The starting design is a nanobody with no reliably predicted position on its target, a bacterial glycosyl transferase of family 51. All structures and outcomes here are computed rather than measured, with the effect of each mutation inferred from the modelled interface.

Target sequence: MAAQPFLKCVIYALALPHIIISRVAELLKLESLEAERHRCLEIIDNHQFSIPIVFLDALITAEDHRNPLHPGIDPIGMIRAVIVFLHKGQIQGASTIEQQFVRVATGKVERTLLRKFREQLLALSLSRRRSKAAIASAYLSVAFFGSKCIGINGINRTFGSDLAKVKPEQALAFVSQLKYPRPLAPSPAWQAKISRRVRALTYPKLRAANKRLKATPNRFSNSIADLSVGATRFGRP

Starting nanobody: EVQLVESGGGLVQTGDSLRLSCAASGSTSDIRTMAWFRQAPGKQRELVARVDDDGSTTYADFAKVRFTISRDTAKQTVYLQMSSLRPEDTAVYYCAVDRGLLHYWGQGTQVTVSS

Here is the predicted structure of the unmutated complex.
């Protein structure tokens, strides 16, 4: 939970050119950008309080773990995505919750560099005007989670009226459907993908915590050996 | 942690006015938005009005003429002045607060408008 004020400052400094361009675009009152921003704000204001915090925390964990630190775009994630692509040829997503919301709220899914840049400018503009929780709540209220599973209606269909009792792991499984959309007929293969993603999102946190508590430098290889020997207890998918 | 205490609800007649209050206590220095929602029996909860820390407001269409939201930033208290009340305004009115990363709801106050 403790955000590092220094890291936040670094992220904002790296984002500063985009922040400046976003503010200039607002001052110029570009009509299409203004119209999209107003549509986004209307959705945010109607859904600001719709989604319980347990889902917002799960969304941050699954999609945008630096969300509390960035101004609507994540320069560290973008730099990492470029480095991974250049060295390994793997494409990684770098979109923030705010960018994902803009894409859904505007209905614009073109994959041009201009559209992605416009998405970033809108994300920055919305972040100056609305809180992180408000935008995250709005996103989950309208996002596609799969067949018969859209937005707040999808959440209510899955969990019923008692959202207060939703556990963090249940919320994490639900938001994992952003990556693995629910099919019309859920299958064991699909359920296995969801379960594996939940474990991956949970497991690194547990390993990081345990690593700090254990003294030996060779703990990782010993832990892997122990898990391999007891694979039926732990390593079975 | 923020605690919200709503007051001012009750039974009134068509045409009456009523003022709702919601006081926020606890960790209130970073409150961004204070808002009123309402939920009539059998209907979904809907926004009535919201006010930001810079004073800007947003109203639902049904509220634009008859209702006024205001905020006392020093007391972190939000008010909803409701005028010319109608039976269709009968609902539980909820206060809501946004602290940036977290949001909070009050327990609600009943407003009943008789014919």
């Amino acid at each position: 939970m403790a955000a590092q004020p220094f890291l936040k400052c670094v992220i904002y400094a790296l984002a500063l050119p985009h922040i400046i361009i976003s503010r200039v675009a607002e001052l110029l009152k570009l009509e299409s950008l203004e119209a999209e921003r107003h549509r986004c704000l209307e959705i945010i204001d109607n859904h600001q309080f719709s989604i319980p915090i347990v889902f917002l925390d799960a969304l941050i964990t699954a999609e945008d773990h630096r969300n509390p630190l960035h101004p609507g775009i994540d320069p560290i994630g973008m730099i990492r995505a470029v480095i991974v692509f250049l060295h390994k040829g793997q494409i990684q997503g770098a979109s923030t919750i705010e960018q994902q919301f803009v894409r859904v709220a505007t209905g614009k899914v073109e994959r041009t560099l201009l559209r992605k840049f416009r998405e970033q400018l809108l994300a920055l503009s919305l972040s100056r005007r609305r809180s992180k929780a408000a935008i995250a709540s709005a996103y989950l209220s309208v996002a596609f989670f799969g067949s018969k599973c859209i937005g707040i209606n999808g959440i209510n269909r899955t969990f019923g009226s008692d959202l207060a009792k939703v556990k963090p792991e249940q919320a994490l499984a639900f938001v994992s459907q952003l990556k693995y959309p629910r099919p019309l007929a859920p299958s064991p293969a699909w359920q296995a993908k969801i379960s594996r993603r939940v474990r991956a999102l949970t497991y690194p946190k547990l390993r990081a915590a345990n690593k700090r508590l254990k003294a030996t430098p060779n703990r990782f290889s010993n832990s892997i050996a122990d898990l391999s020997v007891g694979a039926t207890r732990f390593g079975r998918p | 942690e923020v605690q919200l205490v709503e007051s001012g609800g009750g039974l009134v007649q068509t045409g009456d006015s009523l003022r709702l209050s919601c006081a926020a206590s606890g960790s209130t220095s970073d409150i961004r938005t204070m808002a009123w929602f309402r939920q009539a029996p059998g209907k979904q909860r809907e926004l009535v009005a919201r006010v930001d820390d810079d004073g800007s407001t947003t109203y639902a269409d049904f509220a634009k003429v008859r209702f006024t939201i205001s905020r006392d930033t020093a007391k972190q208290t939000v008010y909803l002045q409701m005028s010319s009340l109608r039976p269709e305004d009968t609902a539980v009115y909820y206060c809501a607060v946004d602290r940036g990363l977290l949001h909070y709801w009050g327990q609600g106050t009943q407003v009943t408008v008789s014919s």

Residues are numbered sequentially along each chain, not by an antibody convention. Each step makes one mutation in the reference, the best design so far, and is judged against it.

## Step 1: D98→I

D98→I, in the nanobody's CDR3, is predicted to be deleterious. It exchanges a carboxylate for a branched hydrocarbon that cannot form hydrogen bonds. Neither design docks convincingly, so no particular contact can be blamed, and D98 stays.

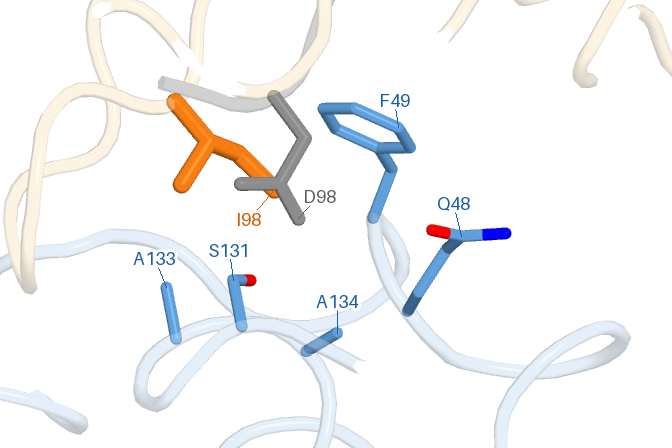
D98→I, with the old side chain in gray, the new one in orange, and target residues including Q48, F49 and S131 in blue. Only one of the repeated predictions is pictured each time, with dashes for its possible hydrogen bonds; the description keeps to bonds found in a majority of the models.

## Step 2: H103→L

With H103→L, also in CDR3, the nanobody underperforms in silico. Leucine offers a nonpolar surface in place of a flat, polar ring, but the binding mode remains undefined and gives no explanation. The reference is unchanged.

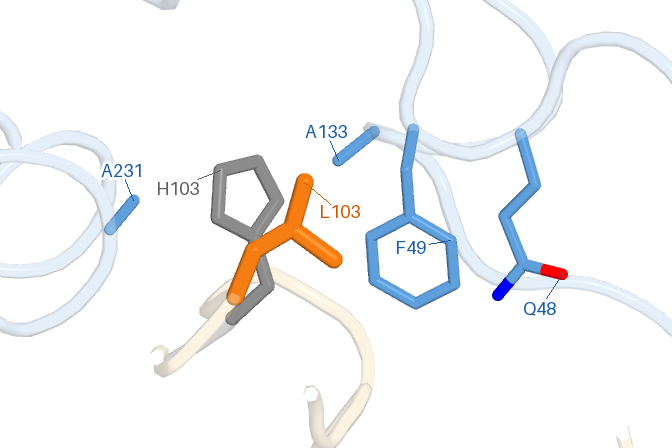
H103→L in superposed designs, with target residues Q48, F49 and A133.

## Step 3: R32→E

The CDR1 variant R32→E is predicted to bind more weakly. The mutation reverses a charge and removes the guanidinium's hydrogen-bond donors. Without a dependable model of either complex, these effects cannot be told apart. Arginine is kept.

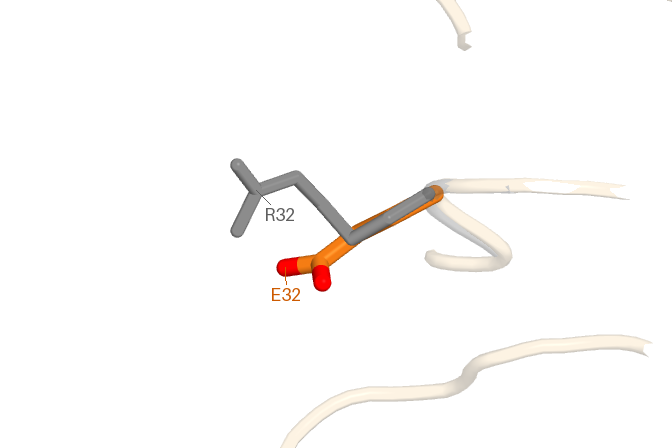
R32→E in superposed designs, with no target residue near enough to draw.

## Step 4: H103→I

H103→I underperforms the reference in silico, and the placement is still uncertain. Two aliphatic replacements have now fallen short, which suggests that hydrophobicity alone cannot stand in for this histidine. The starting design remains the reference.

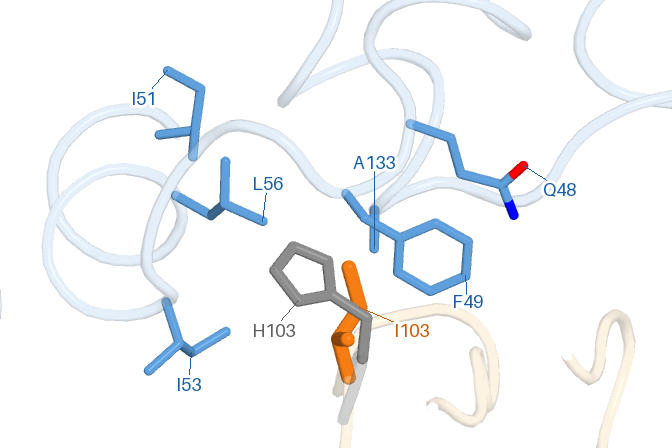
H103→I, with target residues including F49, I51, I53 and L56.

## Step 5: G100→D

G100→D, in CDR3, is predicted to be beneficial, and the nanobody now takes up a well-defined position. The backbone of D100 forms hydrogen bonds with the backbone of target K132 and A133. Its side chain rests against K132 and also hydrogen-bonds to that residue's backbone.

Although an aspartate meets a lysine here, the modelled bonds go to the main chain and involve no salt bridge. Glycine could in principle make the same backbone pairing, so aspartate may help by restricting the loop's flexibility as well as by adding an acceptor. This variant becomes the reference.

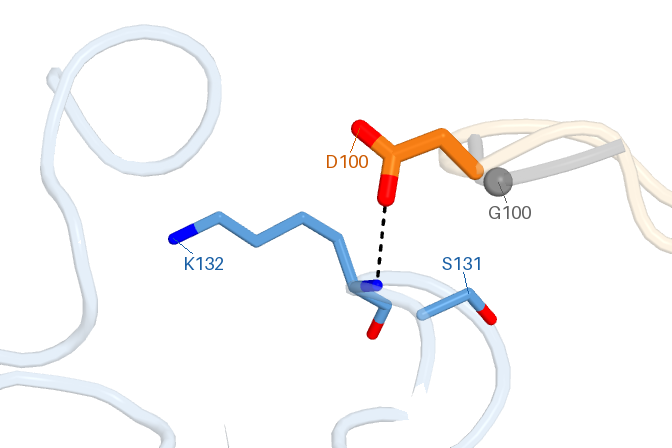
G100→D beside target residues S131 and K132.

## Step 6: L101→T

Mutating the next CDR3 residue, L101→T, gives a design predicted to bind more weakly. Leucine lies against target P68 and K132, whereas the threonine variant has no settled position. The larger nonpolar side chain may be needed to steady the loop in this reference, which keeps L101.

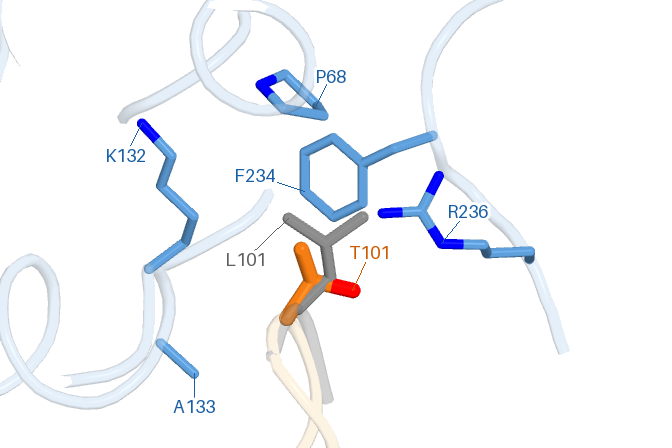
L101→T, with target residues including P68, K132 and A133.

## Step 7: H103→N

H103→N is predicted to be strongly deleterious. In the reference, the histidine sits against the aromatic ring of target F49; with asparagine, the complex can no longer be modelled reliably. Asparagine retains hydrogen-bonding groups but lacks the ring. Together with the leucine and isoleucine results, this suggests that the position benefits from histidine's flat aromatic shape, perhaps combined with its polarity. H103 stays.

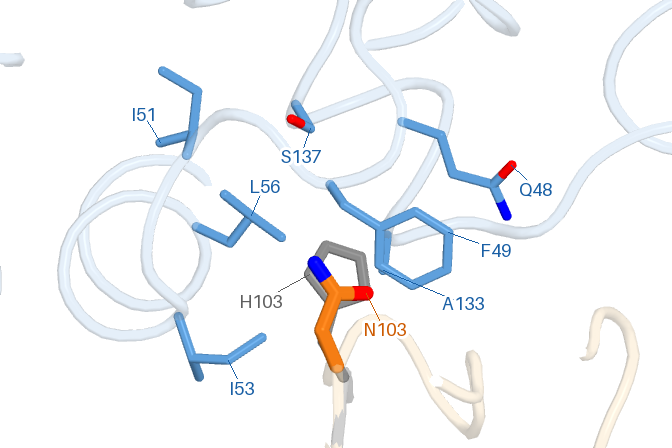
H103→N in superposed designs, with target residues including F49, I51 and I53.

## Step 8: D52→T

The CDR2 mutation D52→T outperforms the reference in silico. Aspartate only grazes target R130, while threonine packs against it, and the nanobody shifts on the target. Binder R32 gains contact with target R129, and binder D54 forms a salt bridge with R130. The D100 side chain gives up its hydrogen bond to the backbone of target K132.

Removing an acid near an arginine might seem costly, but a neutral side chain may fit better here while nearby D54 supplies the charge. Because the whole binder moves, the gain cannot be assigned to one contact. T52 is carried forward.

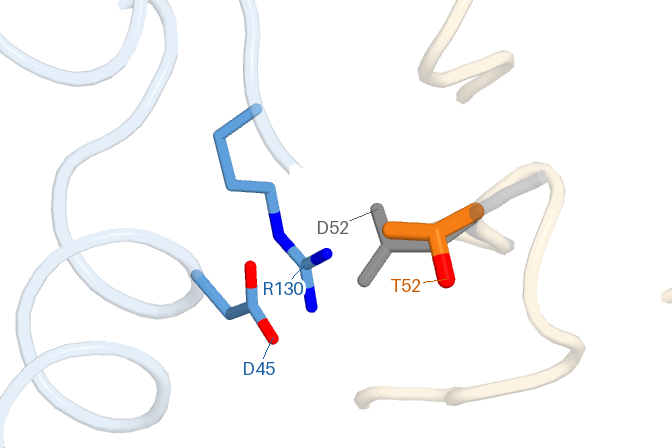
D52→T in superposed designs, with target residues D45 and R130.

## Step 9: L102→S

With L102→S in CDR3, the nanobody is predicted to bind much more tightly. Leucine makes only glancing contact with target I53, A133 and T216, and serine just brushes I53 and A133. Elsewhere, binder H103 comes to rest against I53, while target R130 loses both its packing with T52 and its salt bridge with D54.

These contacts do not readily explain so large a gain. One possibility is that a small polar residue suits a position where leucine finds little to pack against, letting CDR3 settle more comfortably. S102 joins the reference.

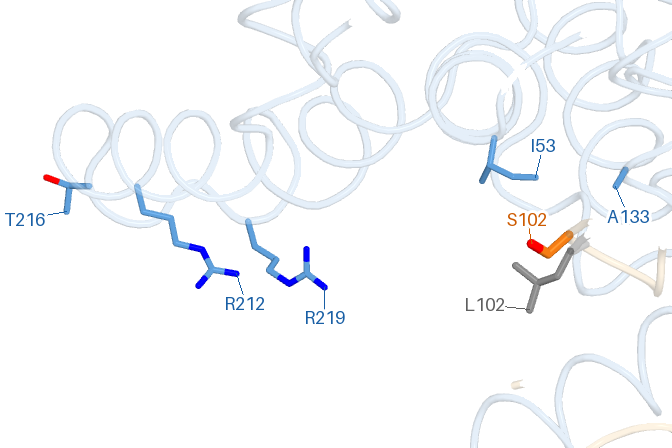
L102→S, with target residues including I53, A133 and T216.

## Step 10: D98→H

D98→H underperforms in silico by a wide margin. Aspartate hydrogen-bonds to target Q48 and S131 and touches F49, linking two stretches of the target that are far apart in sequence. With histidine, the nanobody loses its defined placement. A compact carboxylate probably meets both polar partners in a way that a bulkier ring cannot, a reading also consistent with the earlier isoleucine result. D98 is retained.

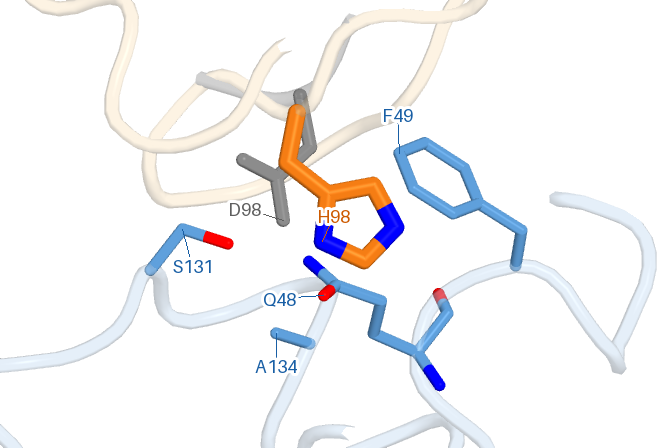
D98→H in superposed designs, with target residues Q48, F49, S131 and A134.

## Step 11: R32→Y

R32→Y is predicted to be deleterious. The binder's arginine lies along target R129, R130 and S131 and hydrogen-bonds to the backbone of R128 and R129. Tyrosine preserves the packing with R130 and S131 but loses the rest, and binder H103 parts from target I53. Arginine seems to suit this positively charged stretch because it can reach the backbone carbonyls, and it stays in the reference.

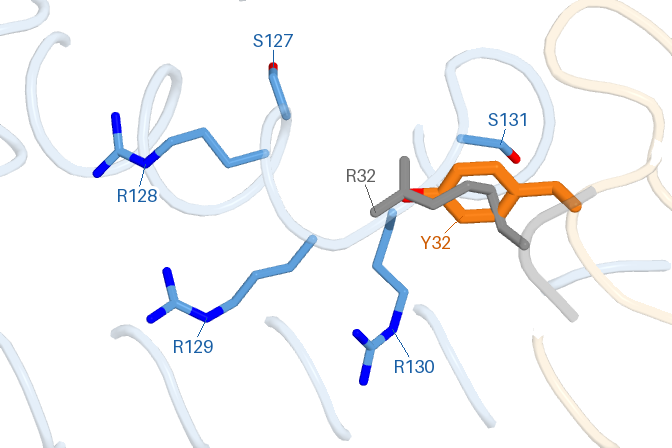
R32→Y beside the target segment from S127 to S131.

## Step 12: R32→Q

The R32→Q variant is also predicted to bind more weakly. Of arginine's contacts, glutamine keeps only the packing against target R130. Its amide can donate hydrogen bonds, yet it makes none to the target backbone here, plausibly because the side chain is shorter. The reference stands.

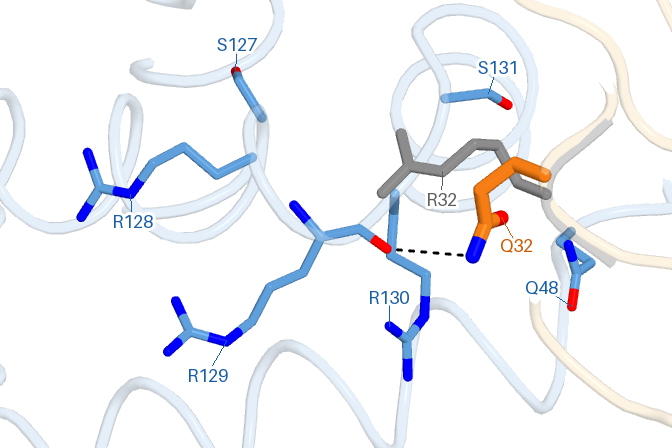
R32→Q, with target Q48 and the segment from S127 to S131.

## Step 13: L101→T

L101→T, now made in a reference carrying T52 and S102, is predicted to be beneficial. Threonine maintains leucine's contacts with target P68 and K132 and adds one with I60.

The same mutation underperformed in step 6, so its effect depends on the surrounding sequence. The shifted binding position or the smaller neighbour at 102 may let a short, branched side chain nestle closer, though the roles of T52 and S102 are not separated. T101 is carried forward.

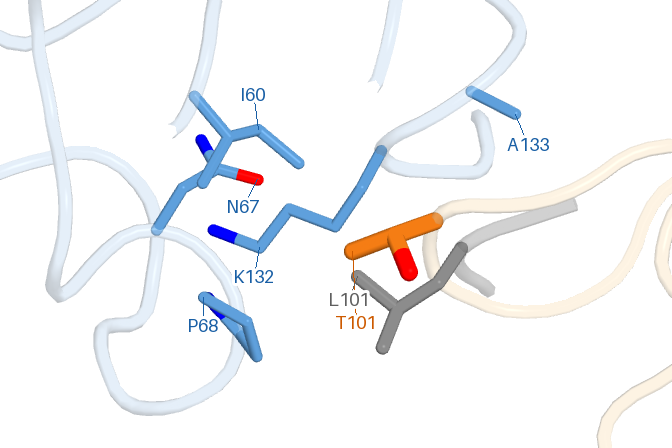
L101→T, with target residues including I60, P68 and K132.

## Step 14: R32→W

R32→W underperforms in silico. Tryptophan covers target R129, R130 and S131, as arginine does, but makes no hydrogen bonds to their backbone or that of R128. The nanobody also moves, and its T101 loses contact with target I60. Broad packing apparently does not replace arginine's polar bonds, in keeping with the other mutations at this position. R32 is kept.

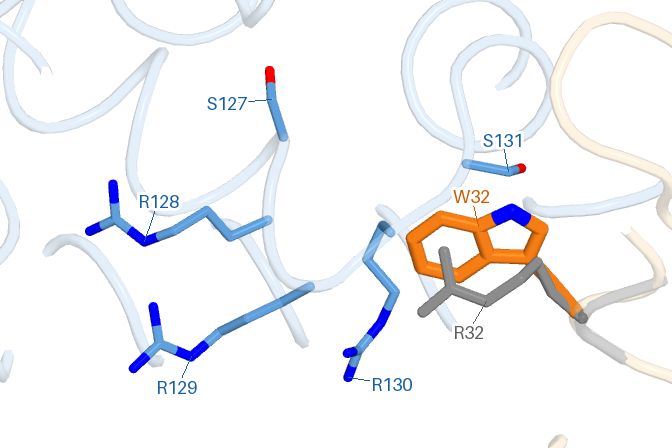
R32→W in superposed designs, with the target segment from S127 to S131.

## The resulting design

The best design combines D52→T, G100→D, L101→T and L102→S. It has a confidently modelled interface and is predicted to bind far more tightly than the starting nanobody.

Final sequence: EVQLVESGGGLVQTGDSLRLSCAASGSTSDIRTMAWFRQAPGKQRELVARVTDDGSTTYADFAKVRFTISRDTAKQTVYLQMSSLRPEDTAVYYCAVDRDTSHYWGQGTQVTVSS

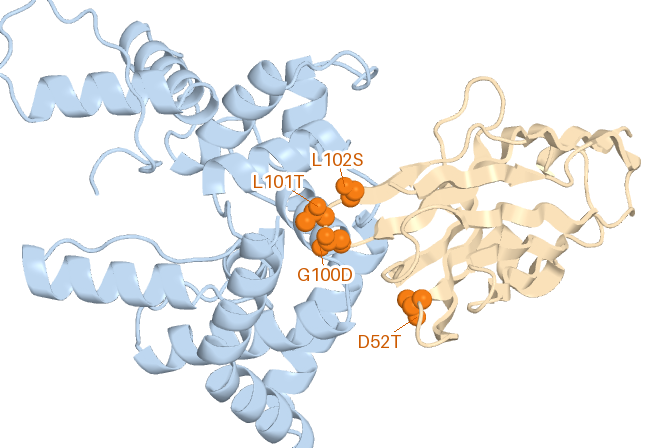
The final complex, with the target in pale blue, the nanobody in pale orange and the mutated side chains as orange spheres.

## What the target asks of a binder

The predictions favor a binder that surrounds target F49 and satisfies the polar groups nearby. Nanobody T33, A35, A96, D98 and H103 gather around this ring, together with framework residues F37 and W105. Beside it, binder T33, R50 and D98 hydrogen-bond to target Q48, and R50 forms a salt bridge with target D45.

The target's backbone is the other main handle. The models favor arginine at binder position 32 to reach the main chain of R128 and R129, histidine at 103 to bond to that of I51, and aspartate over glycine at 100, where the loop pairs backbone to backbone with K132 and A133. Aspartate at 98 ties the two regions together through target Q48 and S131.

Small, neutral side chains are preferred at the other mutated positions: threonine at 52, serine at 102 and, with those in place, threonine at 101. The predictions argue against replacing the binder's R32 with an acid, an amide or an aromatic ring, exchanging D98 for a nonpolar or bulkier residue, or trading the ring of H103 for an aliphatic or amide side chain.